# Mutational analysis of a minibinder against a glyoxalase-like domain protein

The target was a glyoxalase-like domain protein from Nitrososphaeria.

Target sequence: MPTVQHFEIPADDVERAIKFYKGVFDWSTQKLSNPEDSSKDYWFFETKDENGNKGIGGGLMKRQAPEHSATNYITVPSVDDYASRIEEAGGKVIMPKTEIPDMGFIIVFLDTENNMFGLYEAIKK

Starting binder sequence: SKKKGLKPIFANFAGILMAVWGDYFIPLDQKEKVFIVRKKDKNKKYKIIKKLKKLKETLDYVRELLN

The two are predicted to dock like this:
């Protein structure tokens, strides 16, 4: 059953954003190690409900270009299958299936209202 | 003549930056650390036409192709 499982937020000042989300929503962050690219950092948001159960988490990164905006990702069992369903339903795939090393595959699409979303298929073990 | 004023659309999943601009798809290849410019043909298949190391140069290159 597809659900939103990930969000991404670009920031012009990552440290300011971390303080904002911690201060307002008590979200915590965990920095992703990237031994091949020390100049590009990525943080994961951890969110929790009122009982301490894990909520939907997301990513935080330095804004890469002026047009870079927040995006939600819907987790699906197959990006190929759901890309076909999206196009048949009047949406448009705008970024084709792309491998994310060690994590799986994404596509990016526009819905019928021109809103941008991603699809994410996790790698199978 | 194509639509003037087209803007690139960006996504960044787990540090993998990618962009689409008209018929051009521009993912960052993490292994080679280059942006790969791919052009969509009439059969909706992408052909690699250029590899560039820096985002600004890559976008400038695609901008010239769209003009």
């Amino acid at each position: 059953m597809p659900t939103v499982q990930h969000f991404e937020i670009p920031a012009d000042d990552v440290e300011r954003a971390i303080k904002f989300y911690k201060g307002v929503f008590d979200w915590s962050t965990q920095k992703l190690s990237n031994p091949e690219d020390s100049s590009k950092d990525y943080w994961f948001f951890e969110t929790k409900d009122e009982n301490g159960n894990k909520g939907i988490g997301g990513g935080l990164m330095k804004r890469q270009a002026p047009e870079h905006s927040a995006t939600n990702y819907i987790t699906v069992p197959s990006v190929d299958d759901y890309a076909s369903r999206i196009e048949e339903a009047g949406g448009k795939v705008i970024m084709p299936k792309t491998e994310i090393p060690d994590m799986g595959f994404i596509i990016v699409f526009l819905d019928t209202e021109n809103n941008m979303f991603g699809l994410y298929e996790a790698i199978k073990k | 003549s194509k639509k003037k004023g087209l803007k690139p659309i960006f996504a960044n999943f787990a540090g993998i930056l990618m962009a689409v601009w008209g018929d051009y798809f521009i993912p960052l290849d993490q292994k080679e650390k280059v942006f790969i410019v791919r052009k969509k043909d009439k059969n909706k298949k992408y052909k690699i036409i250029k590899k560039l190391k820096k985002l600004k140069e890559t976008l400038d290159y695609v901008r010239e192709l769209l003009n």

All structures and mutational effects described here were computed, and none was measured in the laboratory.

## 1. F13N

F13N was disfavored by the calculation relative to the starting design, the first template. Phe13, on binder strand 1, had nestled among target His6, Tyr73, Ile100, Met103, Ile106 and Tyr120. The mutant could not be placed reliably, probably because a small polar amide could not fill this aromatic and aliphatic pocket.

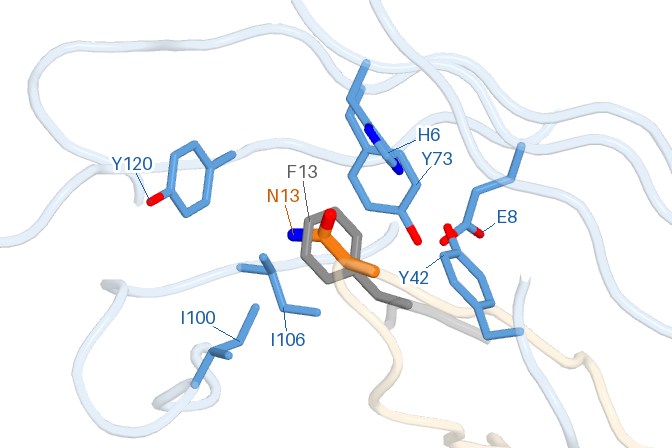
F13N, with the old side chain gray, the new one orange, and target residues including His6, Tyr73 and Tyr120 blue. Only one of the repeated predictions is pictured each time, with dashes for its possible hydrogen bonds; the description keeps to bonds found in a majority of the models.

## 2. F25I

The calculation disfavored F25I. Phe25, on binder strand 3, had rested against target Met95 and Pro96, and no dependable complex emerged with isoleucine. A flat ring may cover these residues better than a branched chain.

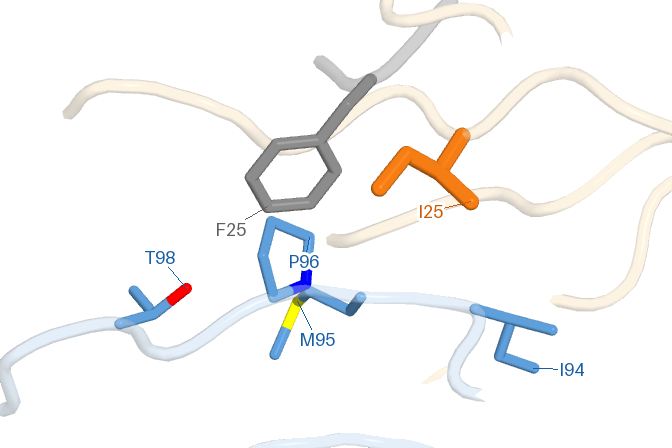
F25I beside target Met95 and Pro96.

## 3. N12I+I16Q+W21Y

N12I+I16Q+W21Y was disfavored. Binder Asn12 had touched target Met61 and His68, and binder Ile16 had met target Ile100, while Trp21 of the binder had no consistent partner. The mutant's binding mode was uncertain, and no single mutation could be blamed.

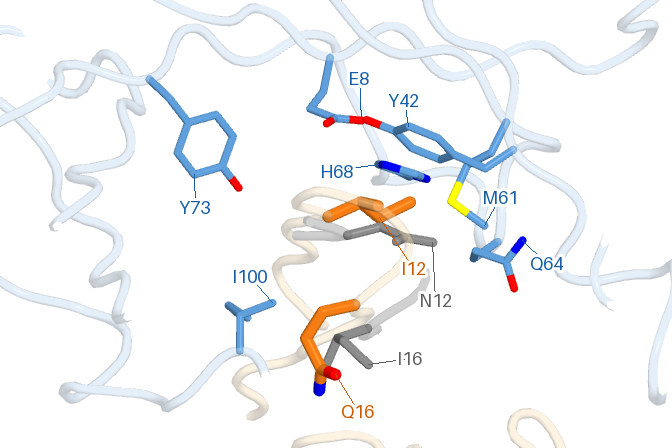
N12I and I16Q near target Met61, His68 and Ile100.

## 4. A11M+Q30Y

The pair A11M+Q30Y was disfavored by the calculation. Ala11, on binder strand 1, had lain against target Met95, whereas binder loop residue Gln30 only grazed target Pro101. Methionine may have crowded the interface, but without a trustworthy model or separate mutants this remained conjecture.

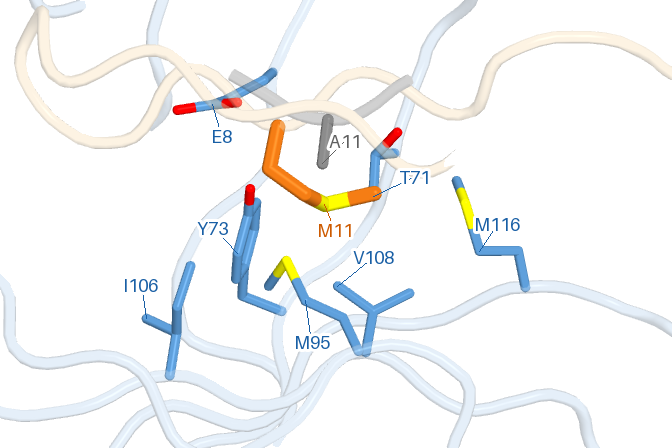
A11M among target Tyr73, Met95 and Val108.

## 5. I9V

I9V was essentially neutral in the calculation and was not retained. On binder strand 1, valine preserved the contact with target Ile94 and added one with target Met116, so a slightly smaller hydrophobic residue appeared tolerable.

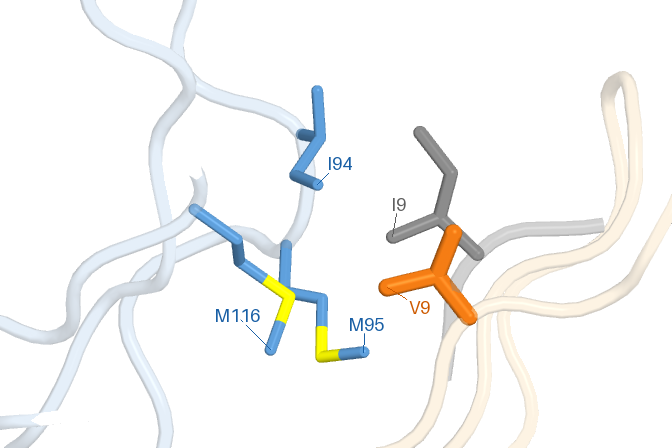
I9V beside target Ile94, Met95 and Met116.

## 6. V20F

V20F proved disfavored. Val20, on binder strand 2, had fitted against target Ile94 and Met95. The mutant lacked a well-defined bound arrangement, suggesting too little room for a phenyl ring.

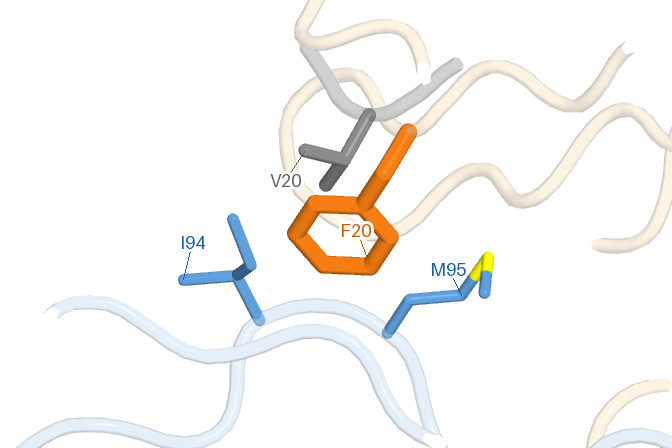
V20F with target Ile94 and Met95.

## 7. Y46I

The calculation disfavored Y46I. Tyr46, on binder strand 5, had leaned on target Pro96. Aromatic rings often stack well on proline, and losing such a pairing might explain why the mutant could not be positioned with confidence.

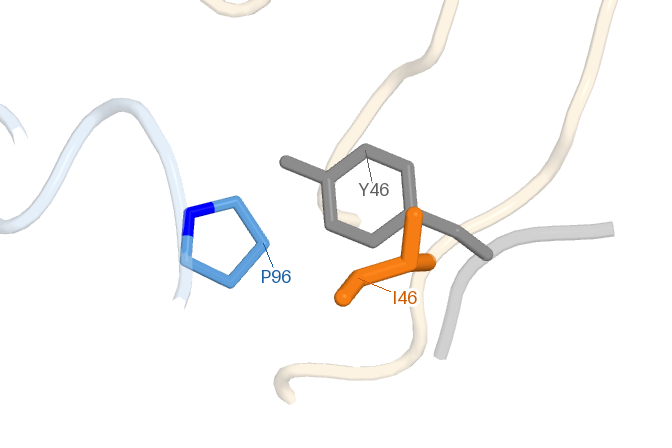
Y46I next to target Pro96.

## 8. G5E+A14G+M18L

Together, G5E+A14G+M18L were disfavored. Binder Ala14 had made a backbone hydrogen bond to target Glu8 and touched target Met103. Binder Met18 had spanned target Met95, Thr98 and Ile106, while binder Gly5 had no lasting contact. The mutant complex was poorly defined; a more flexible loop and a worse fit of leucine were both possible causes.

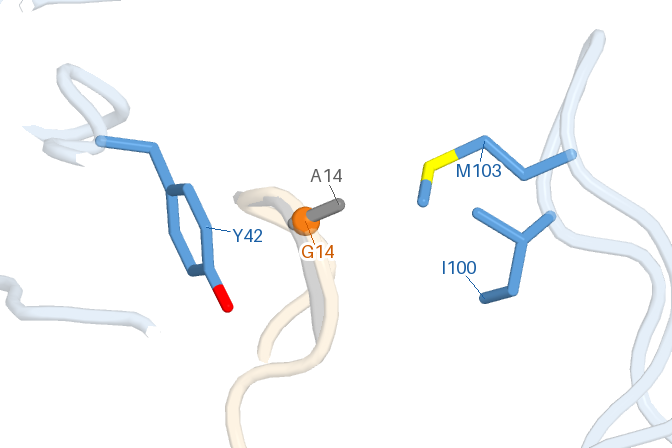
A14G near target Tyr42, Ile100 and Met103.

## 9. I9Y

I9Y was strongly favored by the calculation and became the template. Where isoleucine had reached only target Ile94, tyrosine extended across target Ile94, Leu110 and Met116. Binder Asn12 also gained backbone hydrogen bonds to target Glu8 and Tyr42, and packed against the latter. Since valine had reached Met116 without benefit, the gain probably reflected the ring's broader coverage of this hydrophobic patch and better seating of strand 1.

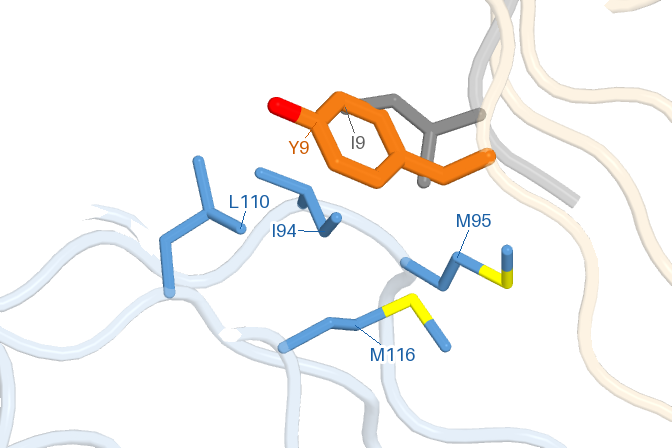
I9Y with target Ile94, Leu110 and Met116.

## 10. F13L

Against the new template, F13L was strongly disfavored. Binder Phe13 had occupied its pocket while hydrogen-bonding through its backbone to target Glu8. Leucine, like asparagine, gave no reliable complex, suggesting that the pocket needed the size and shape of a ring as well as hydrophobicity.

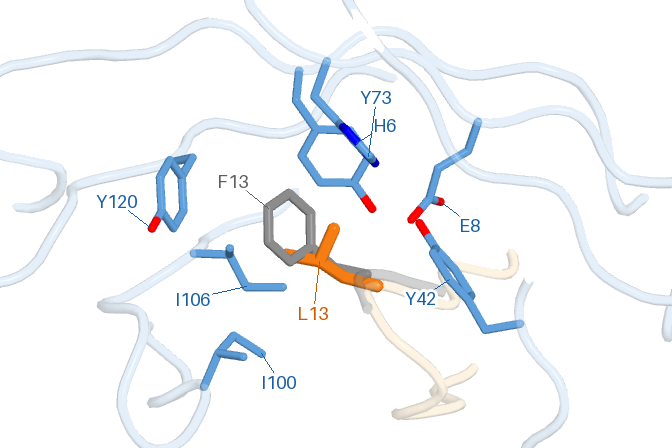
F13L among target His6, Tyr73, Ile106 and Tyr120.

## 11. F13N+A14L+F25L

The calculation strongly disfavored F13N+A14L+F25L. The binder lost both rings, along with Ala14, which had touched target Met103 and made a backbone hydrogen bond to target Tyr42. Placement was uncertain, as with F13N alone, so the leucines' effects could not be separated.

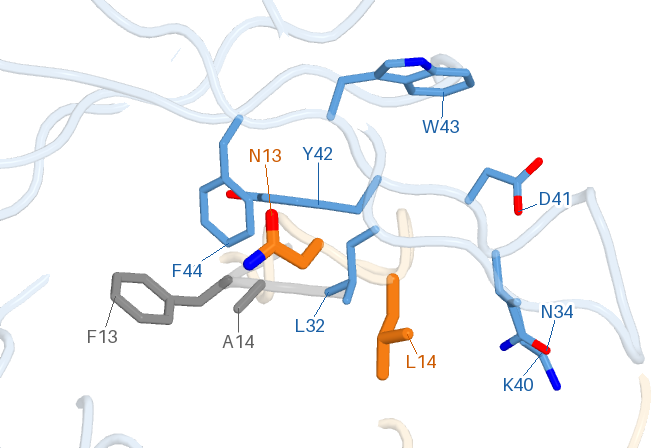
F13N and A14L, superimposed on the template's pose, near target Leu32, Tyr42 and Phe44.

## 12. N12I

N12I was heavily disfavored. Binder Asn12 had formed backbone hydrogen bonds to target Glu8 and Tyr42. Isoleucine bonded through its backbone to target Tyr73 instead, and lay against target Glu8, Met61 and His68. Binder Phe13 also lost its bond to Glu8, while binder Ala14 gained one. The branched, nonpolar side chain apparently shifted the strand within this polar region.

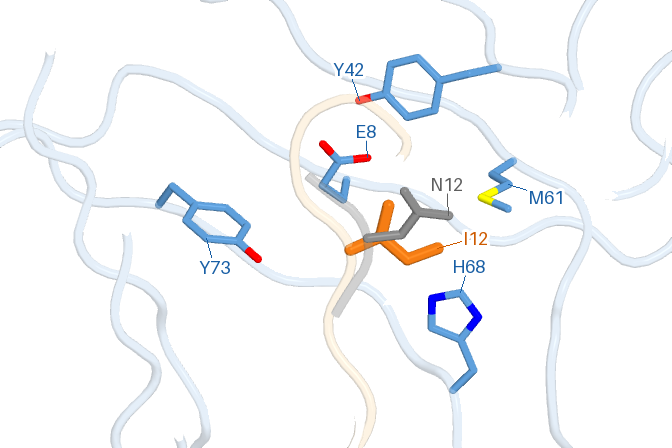
N12I among target Glu8, Tyr42, Met61 and Tyr73.

## 13. F10H+F25V

F10H+F25V was strongly disfavored by the calculation. Phe10, on binder strand 1, had covered target loop residues Gln64, Ala65, Glu67 and His68. No convincing complex was obtained. Removing the binder's Phe25 ring from target Met95 and Pro96 plausibly contributed, as with F25I, but histidine's share was unknown.

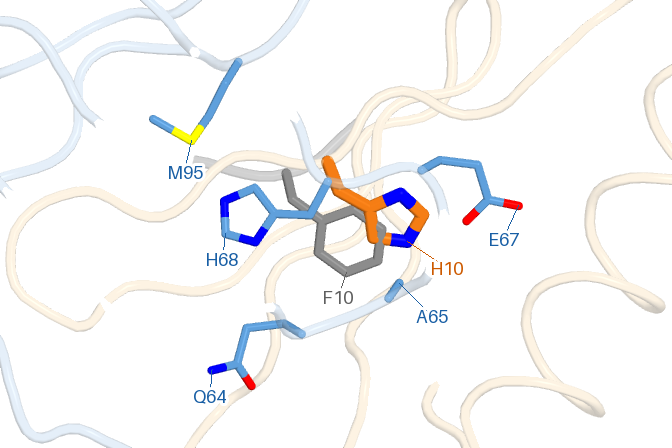
F10H beside target Gln64, Ala65, Glu67 and His68.

## 14. I16V+V20T

The calculation favored I16V+V20T, and both strand 2 mutations joined I9Y in the template. Binder Thr20 kept valine's contacts with target Ile94 and Met95 and added a hydrogen bond to the Ile94 backbone. Binder Val16 retained target Ile100 but released Pro101, and binder Ala14 lost target Met103. A hydroxyl on a valine-sized side chain offered a plausible explanation, although neither mutation was tested alone.

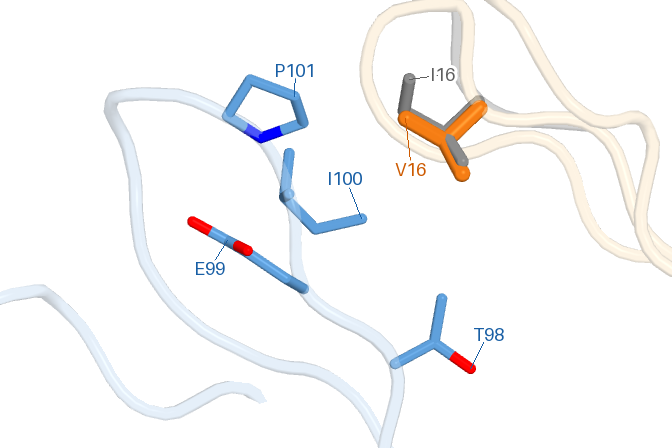
I16V near target Ile100 and Pro101.

## 15. F13L+M18F+K40S

F13L+M18F+K40S was disfavored by a wide margin. It took the binder's Phe13 ring out of its pocket and introduced another where binder Met18 had met target Met95, Thr98 and Ile106. Binder Lys40 had only brushed target Val93. The binding mode became uncertain, which F13L alone could have caused.

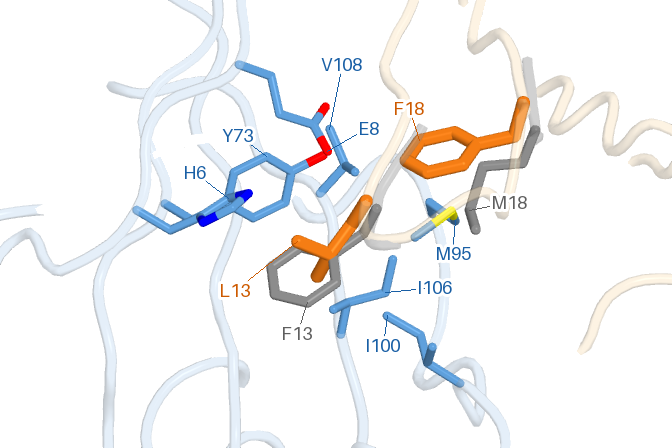
F13L and M18F among target Tyr73, Met95 and Ile106.

## 16. F10Y+F13Y+F25Y

The calculation strongly disfavored F10Y+F13Y+F25Y. All the rings kept their neighbors, binder Tyr10 added target Gln64, and binder Tyr25 hydrogen-bonded to target Thr98, although binder Lys33 lost its salt bridge to target Asp37. These contacts did not readily explain so large a decline. Burial of a hydroxyl at binder position 13 was one possible cost.

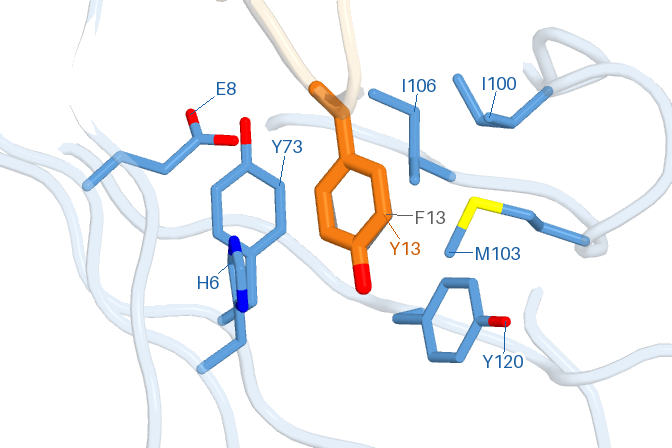
F13Y among target His6, Tyr73, Met103 and Tyr120.

## 17. Y9I+G15W+L28T

Y9I+G15W+L28T was sharply disfavored. Binder Ile9 kept target Ile94 but lost Leu110 and Met116, binder Trp15 reached target Leu32 and Asn34, and binder Thr28 made no persistent contact. Binder Phe13 lost target Met103, and binder Ala14 lost its bond to target Tyr42. Reversing I9Y probably accounted for some of the decline, and the bulky tryptophan may also have displaced its loop.

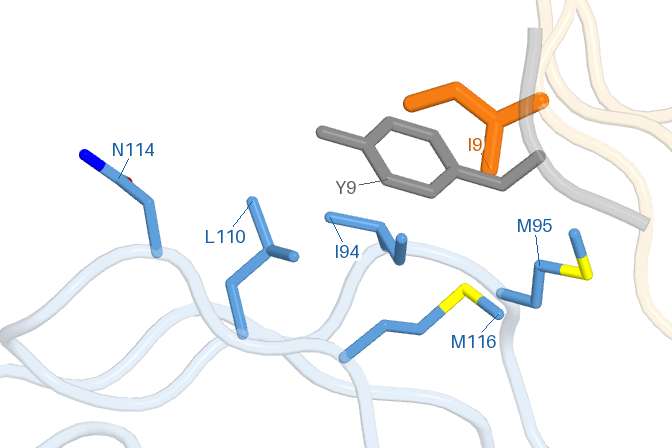
Y9I beside target Ile94, Leu110 and Met116.

## 18. Y9K+F13N+Y46S

The combination Y9K+F13N+Y46S was strongly disfavored. Charged or small polar residues replaced the binder rings facing the target's Leu110 patch, Tyr73 pocket and Pro96. The complex could not be modelled reliably, consistent with a broad loss of hydrophobic packing.

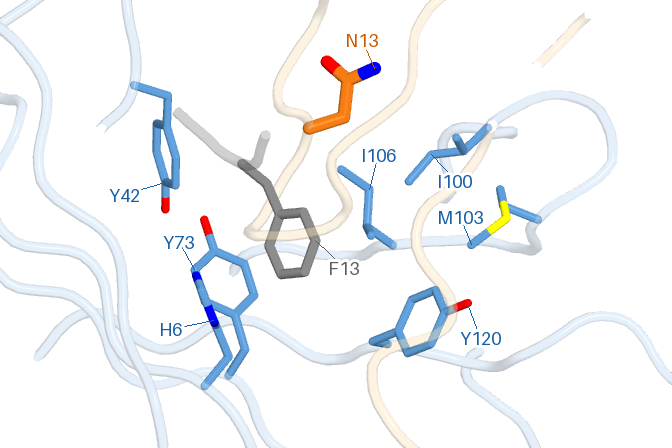
F13N with target His6, Tyr73, Ile100 and Tyr120.

## 19. P27V+I48E+R63N

P27V+I48E+R63N was favored by the calculation and carried forward. None of these binder positions had held a steady target contact, and afterward only Val27, on strand 3, skimmed target Thr98. Binder Ala14 regained target Met103, binder Leu28 met target Lys40, and binder Lys33 switched its salt bridge from target Asp37 to Glu36. Binder Phe10 and Met18 lost target Glu67 and Met95, respectively. Replacing proline may have regularized the strand, but the contacts did not identify the responsible mutation.

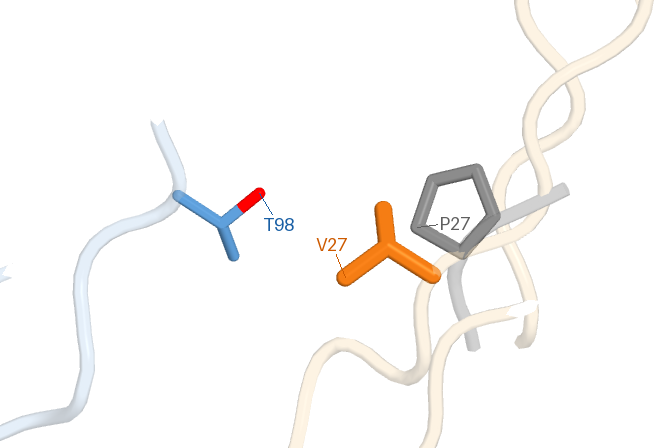
P27V near target Thr98.

## Final design and interface preferences

The best design combined I9Y+I16V+V20T+P27V+I48E+R63N. It was strongly favored over the starting binder, and its interface was predicted with confidence.

Final binder sequence: SKKKGLKPYFANFAGVLMATWGDYFIVLDQKEKVFIVRKKDKNKKYKEIKKLKKLKETLDYVNELLN

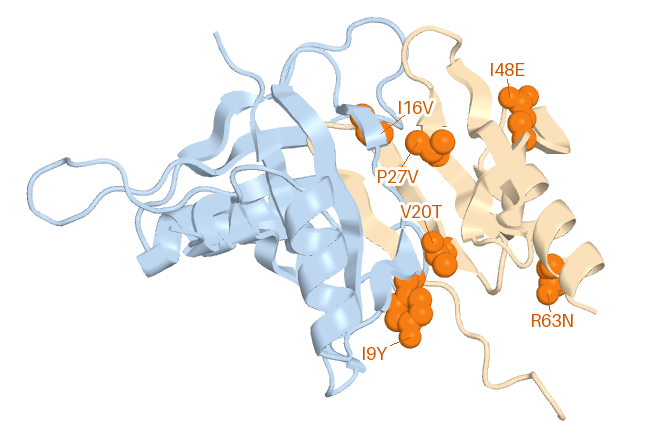
The final complex, with the target pale blue, the binder pale orange, and side chains differing from the start as orange spheres.

The predictions favored a binder whose strands presented aromatic rings to the target's hydrophobic surfaces. Binder Phe13 filled the pocket around target Tyr73, Ile106 and Tyr120, and binder Tyr9 covered target Ile94, Leu110 and Met116. Binder Phe25 and Tyr46 both rested on target Pro96, while binder Phe10 lay against target Ala65 and His68.

Between these anchors, the calculation preferred asparagine to isoleucine at binder position 12, where the local backbone hydrogen-bonded to target Glu8 and Tyr42. Position 20 suited a compact residue, with threonine able to bond to the target backbone. Support for binder Phe10, Ala11, Ala14, Val16, Met18 and Thr20, and for the peripheral Val27, Glu48 and Asn63, came only from combined mutations.

For better predicted binding, the changes to avoid were replacing the anchoring rings with aliphatic or small polar side chains, placing a branched nonpolar residue at position 12, and adding a bulky ring at position 20. Converting Phe10, Phe13 and Phe25 of the binder to tyrosine together was also disfavored, despite the added hydrogen bond.